Sequence changes in a minibinder directed at a DUF5071 protein

The target is a DUF5071 domain-containing protein from Hyphomicrobiales, and the sequence used here may represent one domain of it. The binder is a helical miniprotein of 86 residues.

Target sequence: MIDVKGLIPRDKHDLDAVTTIQEAGYPAIAPILDELMEWTADGNWPVAHPLARFLSTLGRPIIEPVLRVLRGDDPTFKYFCLVTIVSALPVDVLKALESDLRRLAVNPSRWDKAEGVHEEAEAALLRLRS

Starting binder sequence: MYVERILLAFIEIAGAGEGGPEDLRVLGEALRRRSKAASPEEAPDVERARELLGLISELAKDLRDPENRRRAREYAEEFAEVLDRL

Predicted complex (target, then binder):
Amino acid sequence: MIDVKGLIPRDKHDLDAVTTIQEAGYPAIAPILDELMEWTADGNWPVAHPLARFLSTLGRPIIEPVLRVLRGDDPTFKYFCLVTIVSALPVDVLKALESDLRRLAVNPSRWDKAEGVHEEAEAALLRLRS
Amino acid sequence: MYVERILLAFIEIAGAGEGGPEDLRVLGEALRRRSKAASPEEAPDVERARELLGLISELAKDLRDPENRRRAREYAEEFAEVLDRL
């Protein structure tokens, strides 16, 4: 079918790629979802916020990619995932993350804690309680 | 900046004798992400950051030495500044 690997941003400034990704949409970009997640790993990158905003609109398909980040080893990635993607998820999608958000809030690693991951997980949990 | 928070935490934890090889991995991951995202024009900053990480890594062999901690903090501050440009 279409080889979507050519849609992956070439660098942090490749906003044209983000536009093309948005136009292609889901499910066309499903094979590259984890690669697209990685381009949101630093909120200072020009591509990060518009890409994160798009990913946050996908509904349930974004759950497993987000869980792979939150269960992973990169505290900076977790922080930006929480701030730029999880923060924008509808509550019905956010509910699917609840047990992992509780783990991050209650039992953060030392590096998750240093990065503030536990605080952002708490903010997300507050959305589930309001 | 978030990079500075991680780097300062690393210096304090390692200086207290609680750090280990995993702490250098956190700094390495920060560099890896920036290096992946860097344009060709940013290559000198990537190379400087790699050099700084090497200097920090060498000093980290004995961070109970106050001079090594002082120098590591100076390099870590520069490392954070370089990465912030990337």
């Amino acid at each position: 079918m279409i080889d979507v690997k050519g849609l992956i941003p070439r660098d942090k400034h490749d906003l044209d790629a983000v536009t093309t990704i948005q136009e292609a949409g889901y499910p066309a970009i499903a094979p590259i979802l984890d690669e697209l997640m990685e381009w949101t790993a630093d909120g200072n990158w020009p591509v990060a916020h518009p890409l994160a905003r798009f990913l946050s609109t996908l509904g349930r398909p974004i759950i497993e990619p987000v869980l792979r980040v939150l269960r992973g080893d990169d505290p900076t990635f977790k922080y930006f995932c929480l701030v730029t993607i999880v923060s924008a998820l509808p509550v019905d999608v956010l509910k699917a993350l609840e047990s992992d958000l509780r783990r991050l809030a209650v039992n953060p690693s030392r590096w998750d804690k240093a990065e503030g991951v536990h605080e952002e997980a708490e903010a997300a949990l507050l959305r589930l309680r309001s | 900046m978030y990079v500075e928070r991680i780097l300062l935490a690393f210096i304090e934890i390692a200086g207290a004798g609680e750090g280990g090889p995993e702490d250098l991995r956190v700094l390495g991951e920060a560099l890896r992400r920036r290096s992946k995202a860097a344009s060709p024009e940013e290559a000198p900053d990537v190379e400087r950051a790699r050099e700084l990480l090497g200097l920090i890594s060498e000093l980290a062999k004995d961070l109970r030495d106050p001079e090594n901690r002082r120098r590591a903090r100076e390099y870590a501050e520069e490392f954070a500044e370089v990465l912030d440009r990337l």

The site spans helices and loops of the target, chiefly R10 to H13, E35 to W45, D73 to F80 and R110 to E119, and mixes charged with aromatic side chains. All structures are computed rather than measured, so every effect on binding is a prediction. Each mutant is made from, and compared with, the current lead, meaning the best design so far.

(1) The first mutant changes I to R at position 6 and L to E at position 86 of the starting binder. Predicted binding is reduced. Originally, binder I6 rests against target W111 and E115, and the backbone of binder L86 hydrogen-bonds to target K12. The mutant cannot be placed reliably on the target, so its contacts are unknown. A long, charged side chain may fit poorly at position 6.

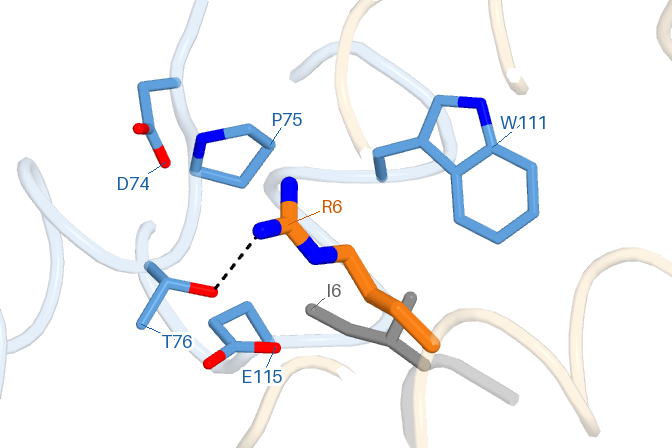
I to R at position 6 near target T76, W111 and E115, with the old side chain gray, the new one orange and target residues blue. Dashes in these pictures mark polar contacts in a single prediction; some don't hold up in repeat predictions, and the text doesn't count them.

(2) With I to V at position 13 and D to L at position 23, predicted binding is essentially unchanged, and the starting design remains the current lead. The valine keeps the isoleucine's contacts with target R110 and W111. The leucine still lies against target W111 but cannot form the aspartate's hydrogen bond. Gains elsewhere, including a salt bridge from binder R33 to target E38, may compensate.

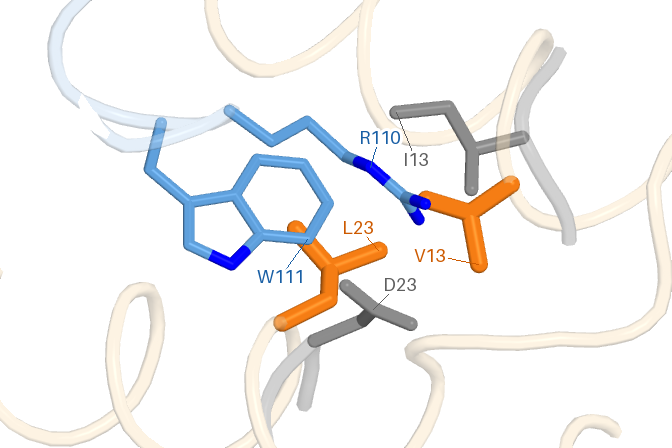
D to L at position 23 and I to V at position 13, with target R110 and W111.

(3) Changing Y to R at position 2 and A to F at position 37 leaves predicted affinity about the same, and neither change is kept. The arginine exchanges the tyrosine's packing against target T76 and F80 for contact with Y79 and a salt bridge to E115. The phenylalanine stays on target W39 and W45 and meets E38 in place of K12. These exchanges may roughly balance.

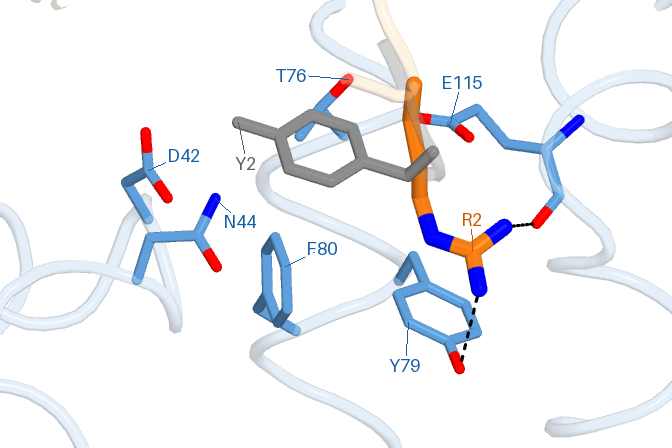
Y to R at position 2, with target T76, Y79, F80 and E115.

(4) The combination of I to A at position 6 and S to P at position 39 is predicted to improve binding greatly. The alanine retains contact with target W111, while the proline settles against the target loop of D11, K12 and H13, where serine has no lasting contact. The binder shifts, bringing its V26 onto target P75 and its L27 onto target W111. The smaller residue 6 may permit this reseating, although the two effects are not separated. This mutant becomes the current lead.

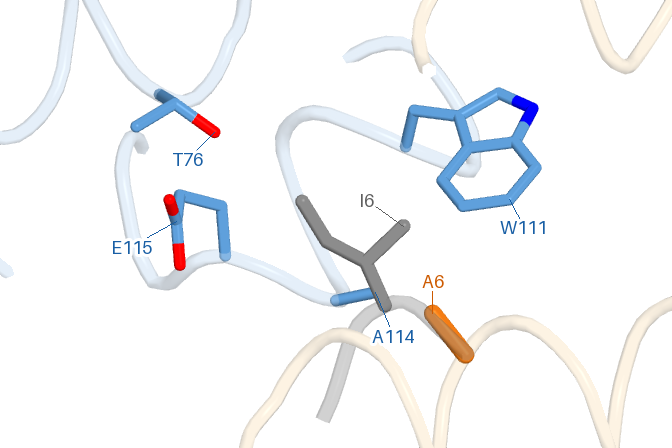
I to A at position 6, with target T76, W111, A114 and E115.

(5) The pairing of Y to Q at position 2 and A to L at position 37 is expected to reduce affinity sharply. The glutamine loses the tyrosine's hydrogen bond to target T76 and only grazes E115. The leucine still meets target W39 and W45, but the backbone hydrogen bond to K12 disappears, and binder P39 leaves that loop. Bulk alone is an unlikely explanation, since mutant 3 tolerates phenylalanine at position 37.

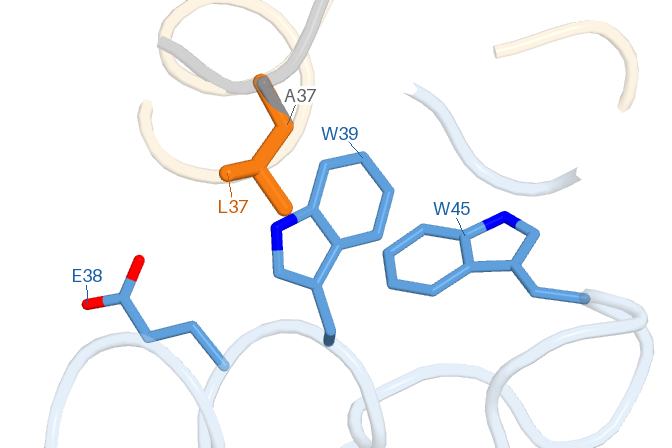
A to L at position 37 near target E38, W39 and W45, with the old binder overlaid on the new pose.

(6) After changes of Y to S at position 2 and L to K at position 24, predicted affinity is lower. The serine holds neither target T76 nor E115, and the lysine gives up the leucine's marginal contact with target W111. Binder R33 also loses target E38 and F77. Serine may be too short to stand in for tyrosine.

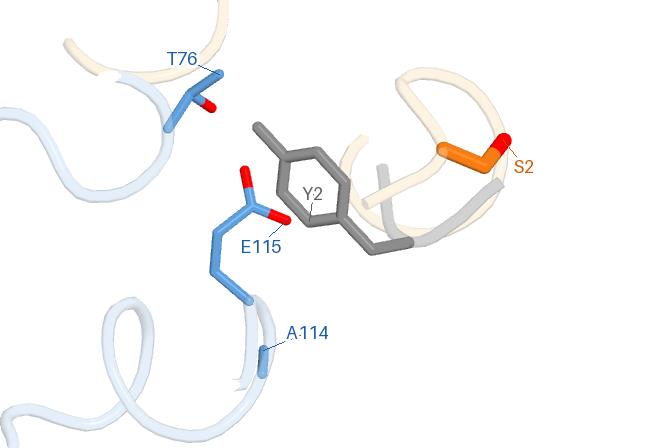
Y to S at position 2, with target T76, A114 and E115.

(7) This mutant carries R to W at position 33 and E to Q at position 42, and predicted binding is greatly reduced. In the current lead, binder R33 forms salt bridges with target E38 and D74 and lies against F77, while binder E42 pairs with target K12. No dependable pose emerges for the mutant. Both changes remove a charge that complements the target, a plausible cause of the decline.

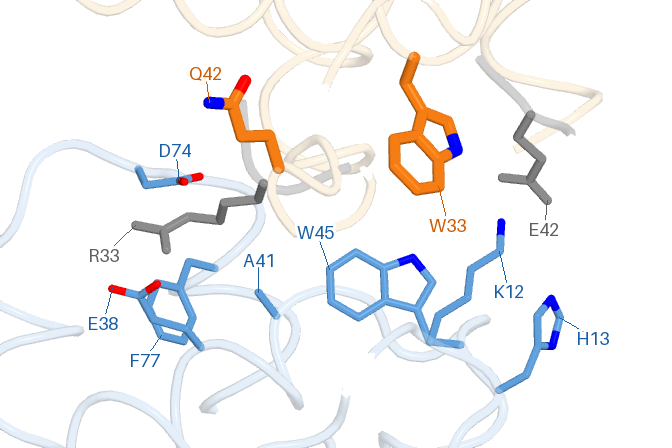
R to W at position 33 and E to Q at position 42, overlaid on the earlier pose, with target K12, E38, D74 and F77.

(8) Together, L to A at position 27 and D to H at position 84 are predicted to impair binding. The alanine no longer reaches target W111, and neither residue at position 84 engages the target consistently. Lost hydrophobic cover on the tryptophan is the more direct explanation, though binder P39 also loses contact with target K12.

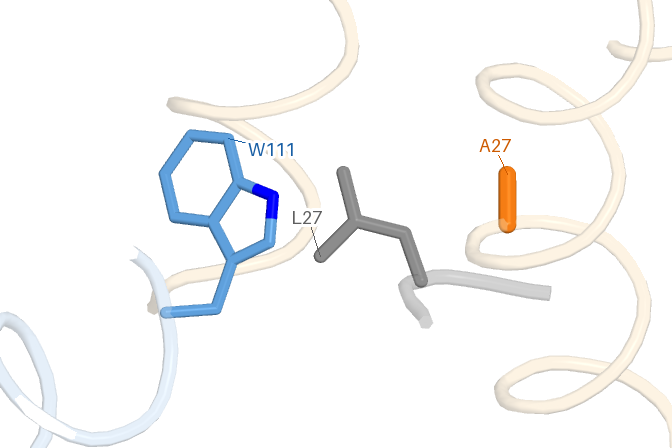
L to A at position 27, with target W111.

(9) Changing Y to N at position 2 and L to Q at position 86 is expected to reduce affinity. The asparagine keeps none of the tyrosine's contacts. At the binder's C terminus, backbone hydrogen bonds to target K12 and W45 give way to a faint contact with K12. Because those bonds involve the main chain, the leucine may help by positioning the terminus.

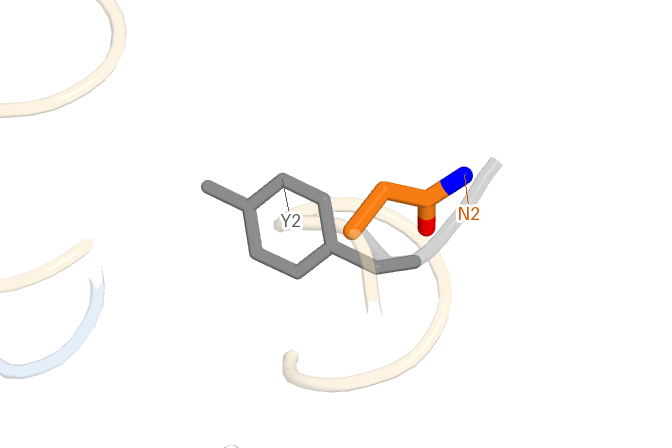
Y to N at position 2, with the old binder overlaid on the new pose and no target residue near enough to draw.

(10) With R to Q at position 34 and E to K at position 42, predicted affinity is much lower. The glutamine hydrogen-bonds to target D42 and W45 but cannot reproduce the arginine's salt bridge to D42. The lysine abolishes the pairing with target K12 and may be repelled by it. As in mutant 7, the result suggests that complementary charges matter here.

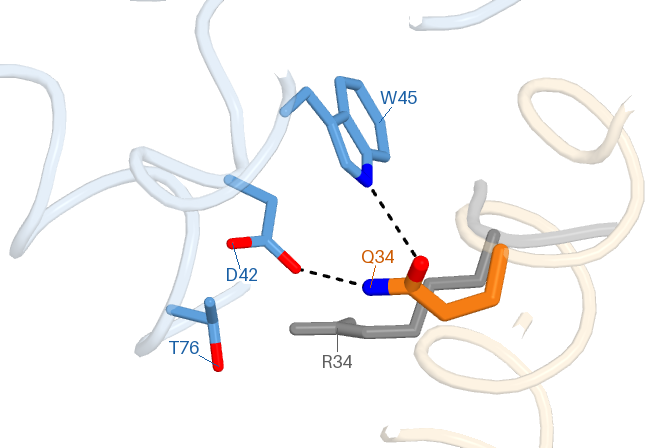
R to Q at position 34, with target D42, W45 and T76.

(11) The next mutant combines L to F at position 24 with R to Y at position 34. Predicted binding is reduced. The phenylalanine finds no stable partner on the target. The tyrosine lies against target D42 and W45 and hydrogen-bonds to D42, but these neutral contacts apparently do not make up for the lost salt bridge.

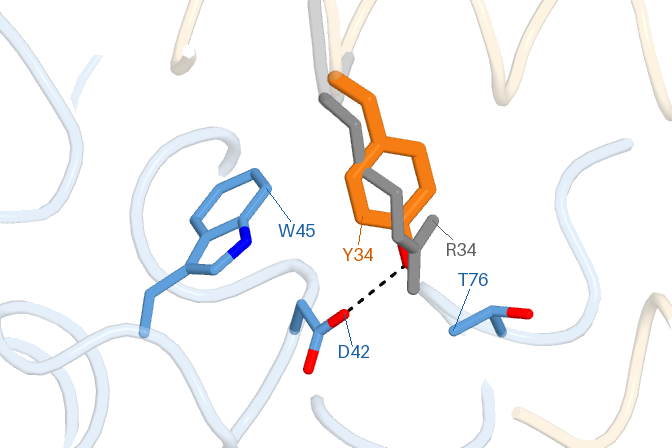
R to Y at position 34, with target D42, W45 and T76.

(12) Changes of E to Y at position 29, R to M at position 33 and R to K at position 34 are predicted to impair binding severely. Binder E29 only brushes target D74 beforehand, whereas the arginines pair with target E38, D74 and D42. The mutant's placement is too uncertain to assign contacts. Lysine preserves a positive charge and methionine does not, making position 33 a reasonable but unproven suspect.

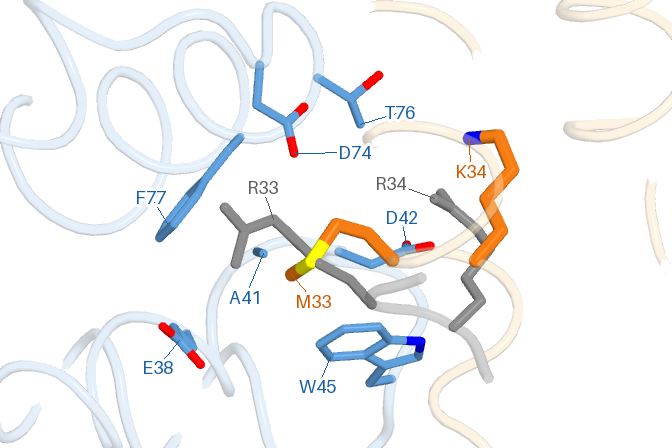
R to M at position 33 and R to K at position 34, with target E38, D42, D74 and F77.

(13) Changes of I to W at position 13, R to M at position 25 and A to M at position 30 are expected to enhance affinity greatly. Where isoleucine scarcely reaches target R110, the broad tryptophan ring covers R110, W111 and A114. Binder M30 adds contact with target P75 and W111, while binder M25 has no regular partner. Fuller packing around target W111 probably underlies the gain, and all three changes pass into the current lead.

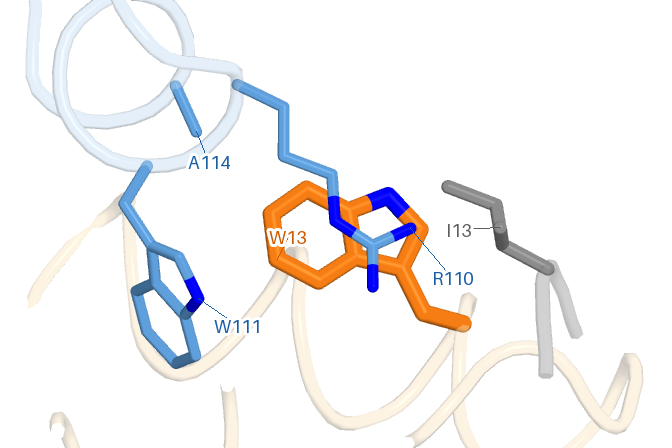
I to W at position 13 near target R110, W111 and A114, with the old binder overlaid on the new pose.

(14) With D to E at position 23, P to S at position 39 and E to H at position 42, predicted binding is strongly reduced. The aspartate's salt bridge to target R110 and packing against W111 are lost, leaving a backbone hydrogen bond to W111. The serine loses the proline's contact with target D11, and the histidine does not pair with target K12. Both regions lose contacts, so no single change can be blamed.

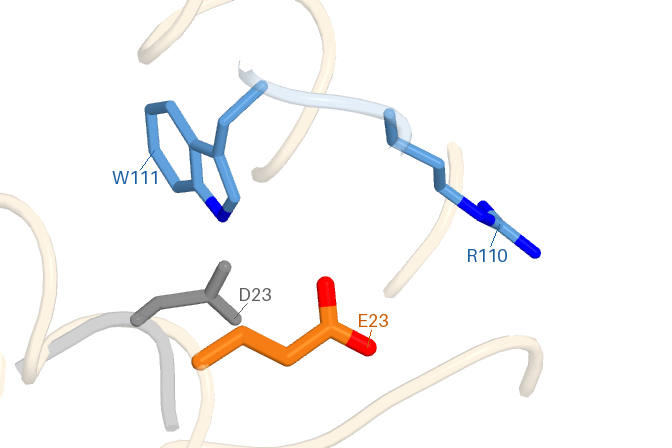
D to E at position 23, with target R110 and W111.

(15) This mutant has E to H at position 4, E to W at position 18 and R to V at position 33. Predicted affinity is far lower. The binder shifts, and none of the new side chains holds on to the target. Salt bridges vanish between binder E18 and target R110, and between binder R33 and target E38 and D74. These losses probably outweigh any relief from removing binder E4 from its acidic surroundings.

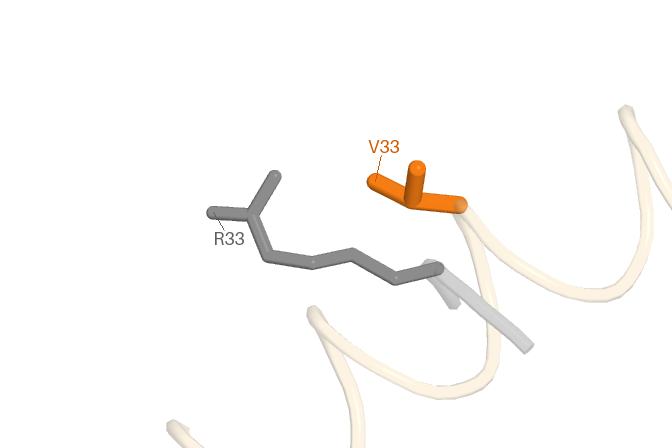
R to V at position 33, with the old binder overlaid on the new pose and no target residue within drawing range.

(16) Changing E to S at position 4 and M to R at position 25 is predicted to improve binding. The glutamate sits near the like charges of target D42 and E115, whereas the neutral serine hydrogen-bonds to E115. The restored arginine forms a salt bridge with target D73. Less repulsion and added attraction may both contribute on this acidic surface, and the mutant becomes the current lead.

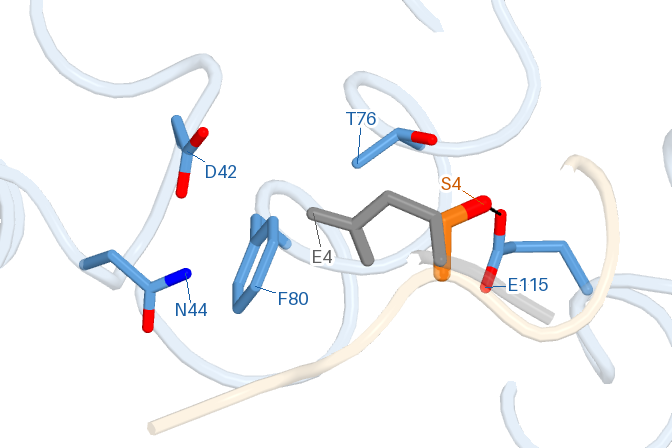
E to S at position 4, with target D42, N44, T76 and E115.

(17) Together, A to L at position 9 and E to Y at position 29 are expected to reduce affinity substantially. The leucine, like the alanine, only skims target A114, and the tyrosine gains contacts with target D73 and D74. These local contacts do not explain the result. Hydrogen bonds lost elsewhere, from binder Y2 to target N44 and from binder R5 to target E115, may be involved.

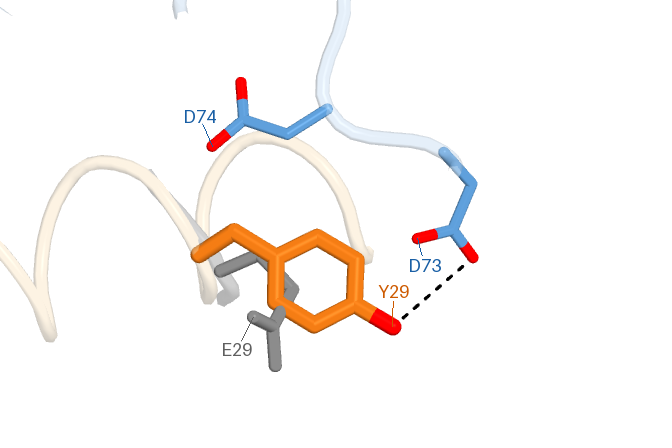
E to Y at position 29, with target D73 and D74.

(18) For M to Y at position 1 and R to M at position 34, predicted affinity is lower. The tyrosine makes fuller contact with target N44, but the new methionine rests on target W45 and leaves D42 without the arginine's salt bridge. Binder R33 also loses target E38. The result agrees with the other uncharged replacements at position 34.

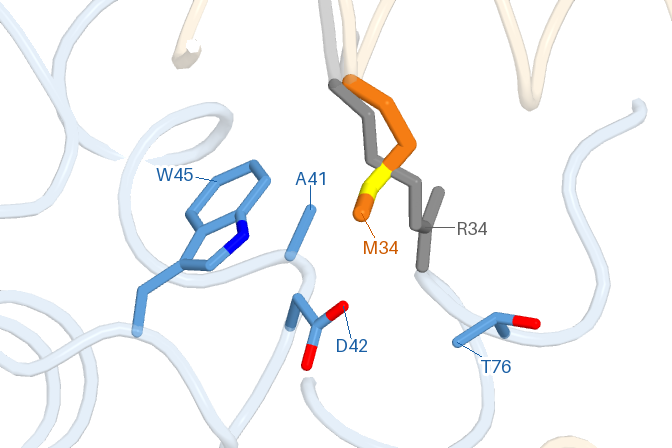
R to M at position 34, with target A41, D42, W45 and T76.

(19) Combining M to R at position 1, P to V at position 39 and L to R at position 55 leaves predicted binding about unchanged, and the current lead stands. Binder R1 lies against target N44, and binder R55 stays out of the interface. The valine keeps contact with target D11 but not K12 or H13, suggesting that another compact nonpolar residue can serve here.

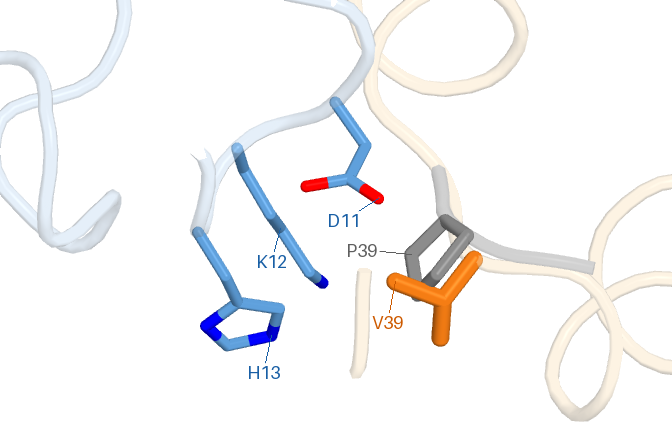
P to V at position 39, with target D11, K12 and H13.

The best design overall is mutant 16, with a confidently modeled interface and much higher predicted affinity than the start. It carries E to S at position 4, I to A at position 6, I to W at position 13, A to M at position 30 and S to P at position 39.

Final binder sequence: MYVSRALLAFIEWAGAGEGGPEDLRVLGEMLRRRSKAAPPEEAPDVERARELLGLISELAKDLRDPENRRRAREYAEEFAEVLDRL

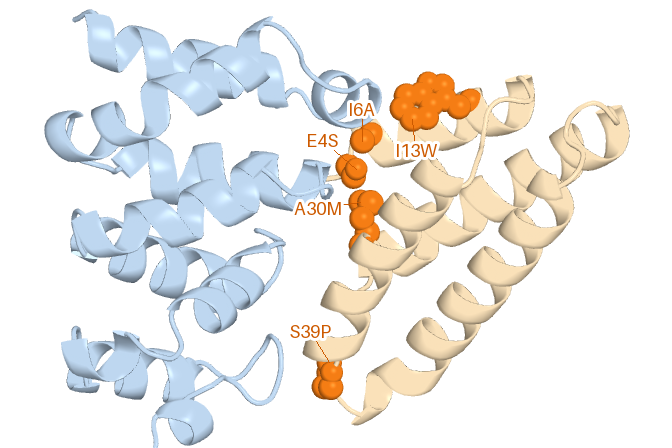
The whole final complex, with the target pale blue, the binder pale orange and side chains that differ from the start as orange spheres.

Because changes are always made in combination, preferences at single positions are inferences. Around target W111, the predictions favor nonpolar packing from a small residue at binder position 6, a large aromatic at position 13, and binder F10, V26 and L27. Binder M30 accompanies a large predicted gain, although its contacts do not persist in the final model. At the target loop of D11 to H13, the predictions favor proline at binder position 39, tolerate valine, and reward backbone hydrogen bonds from binder A37 and L86.

The predictions also favor matched charges: binder arginines at positions 25, 33 and 34 facing target D73, E38, D74 and D42, acidic residues at positions 18 and 23 near target R110, and glutamate at position 42 opposite target K12. Binder position 4 appears best small and neutral. The choices they disfavor are shorter polar replacements for binder Y2, tyrosine at position 29 and, most consistently, loss of the complementary charges at positions 33, 34 and 42.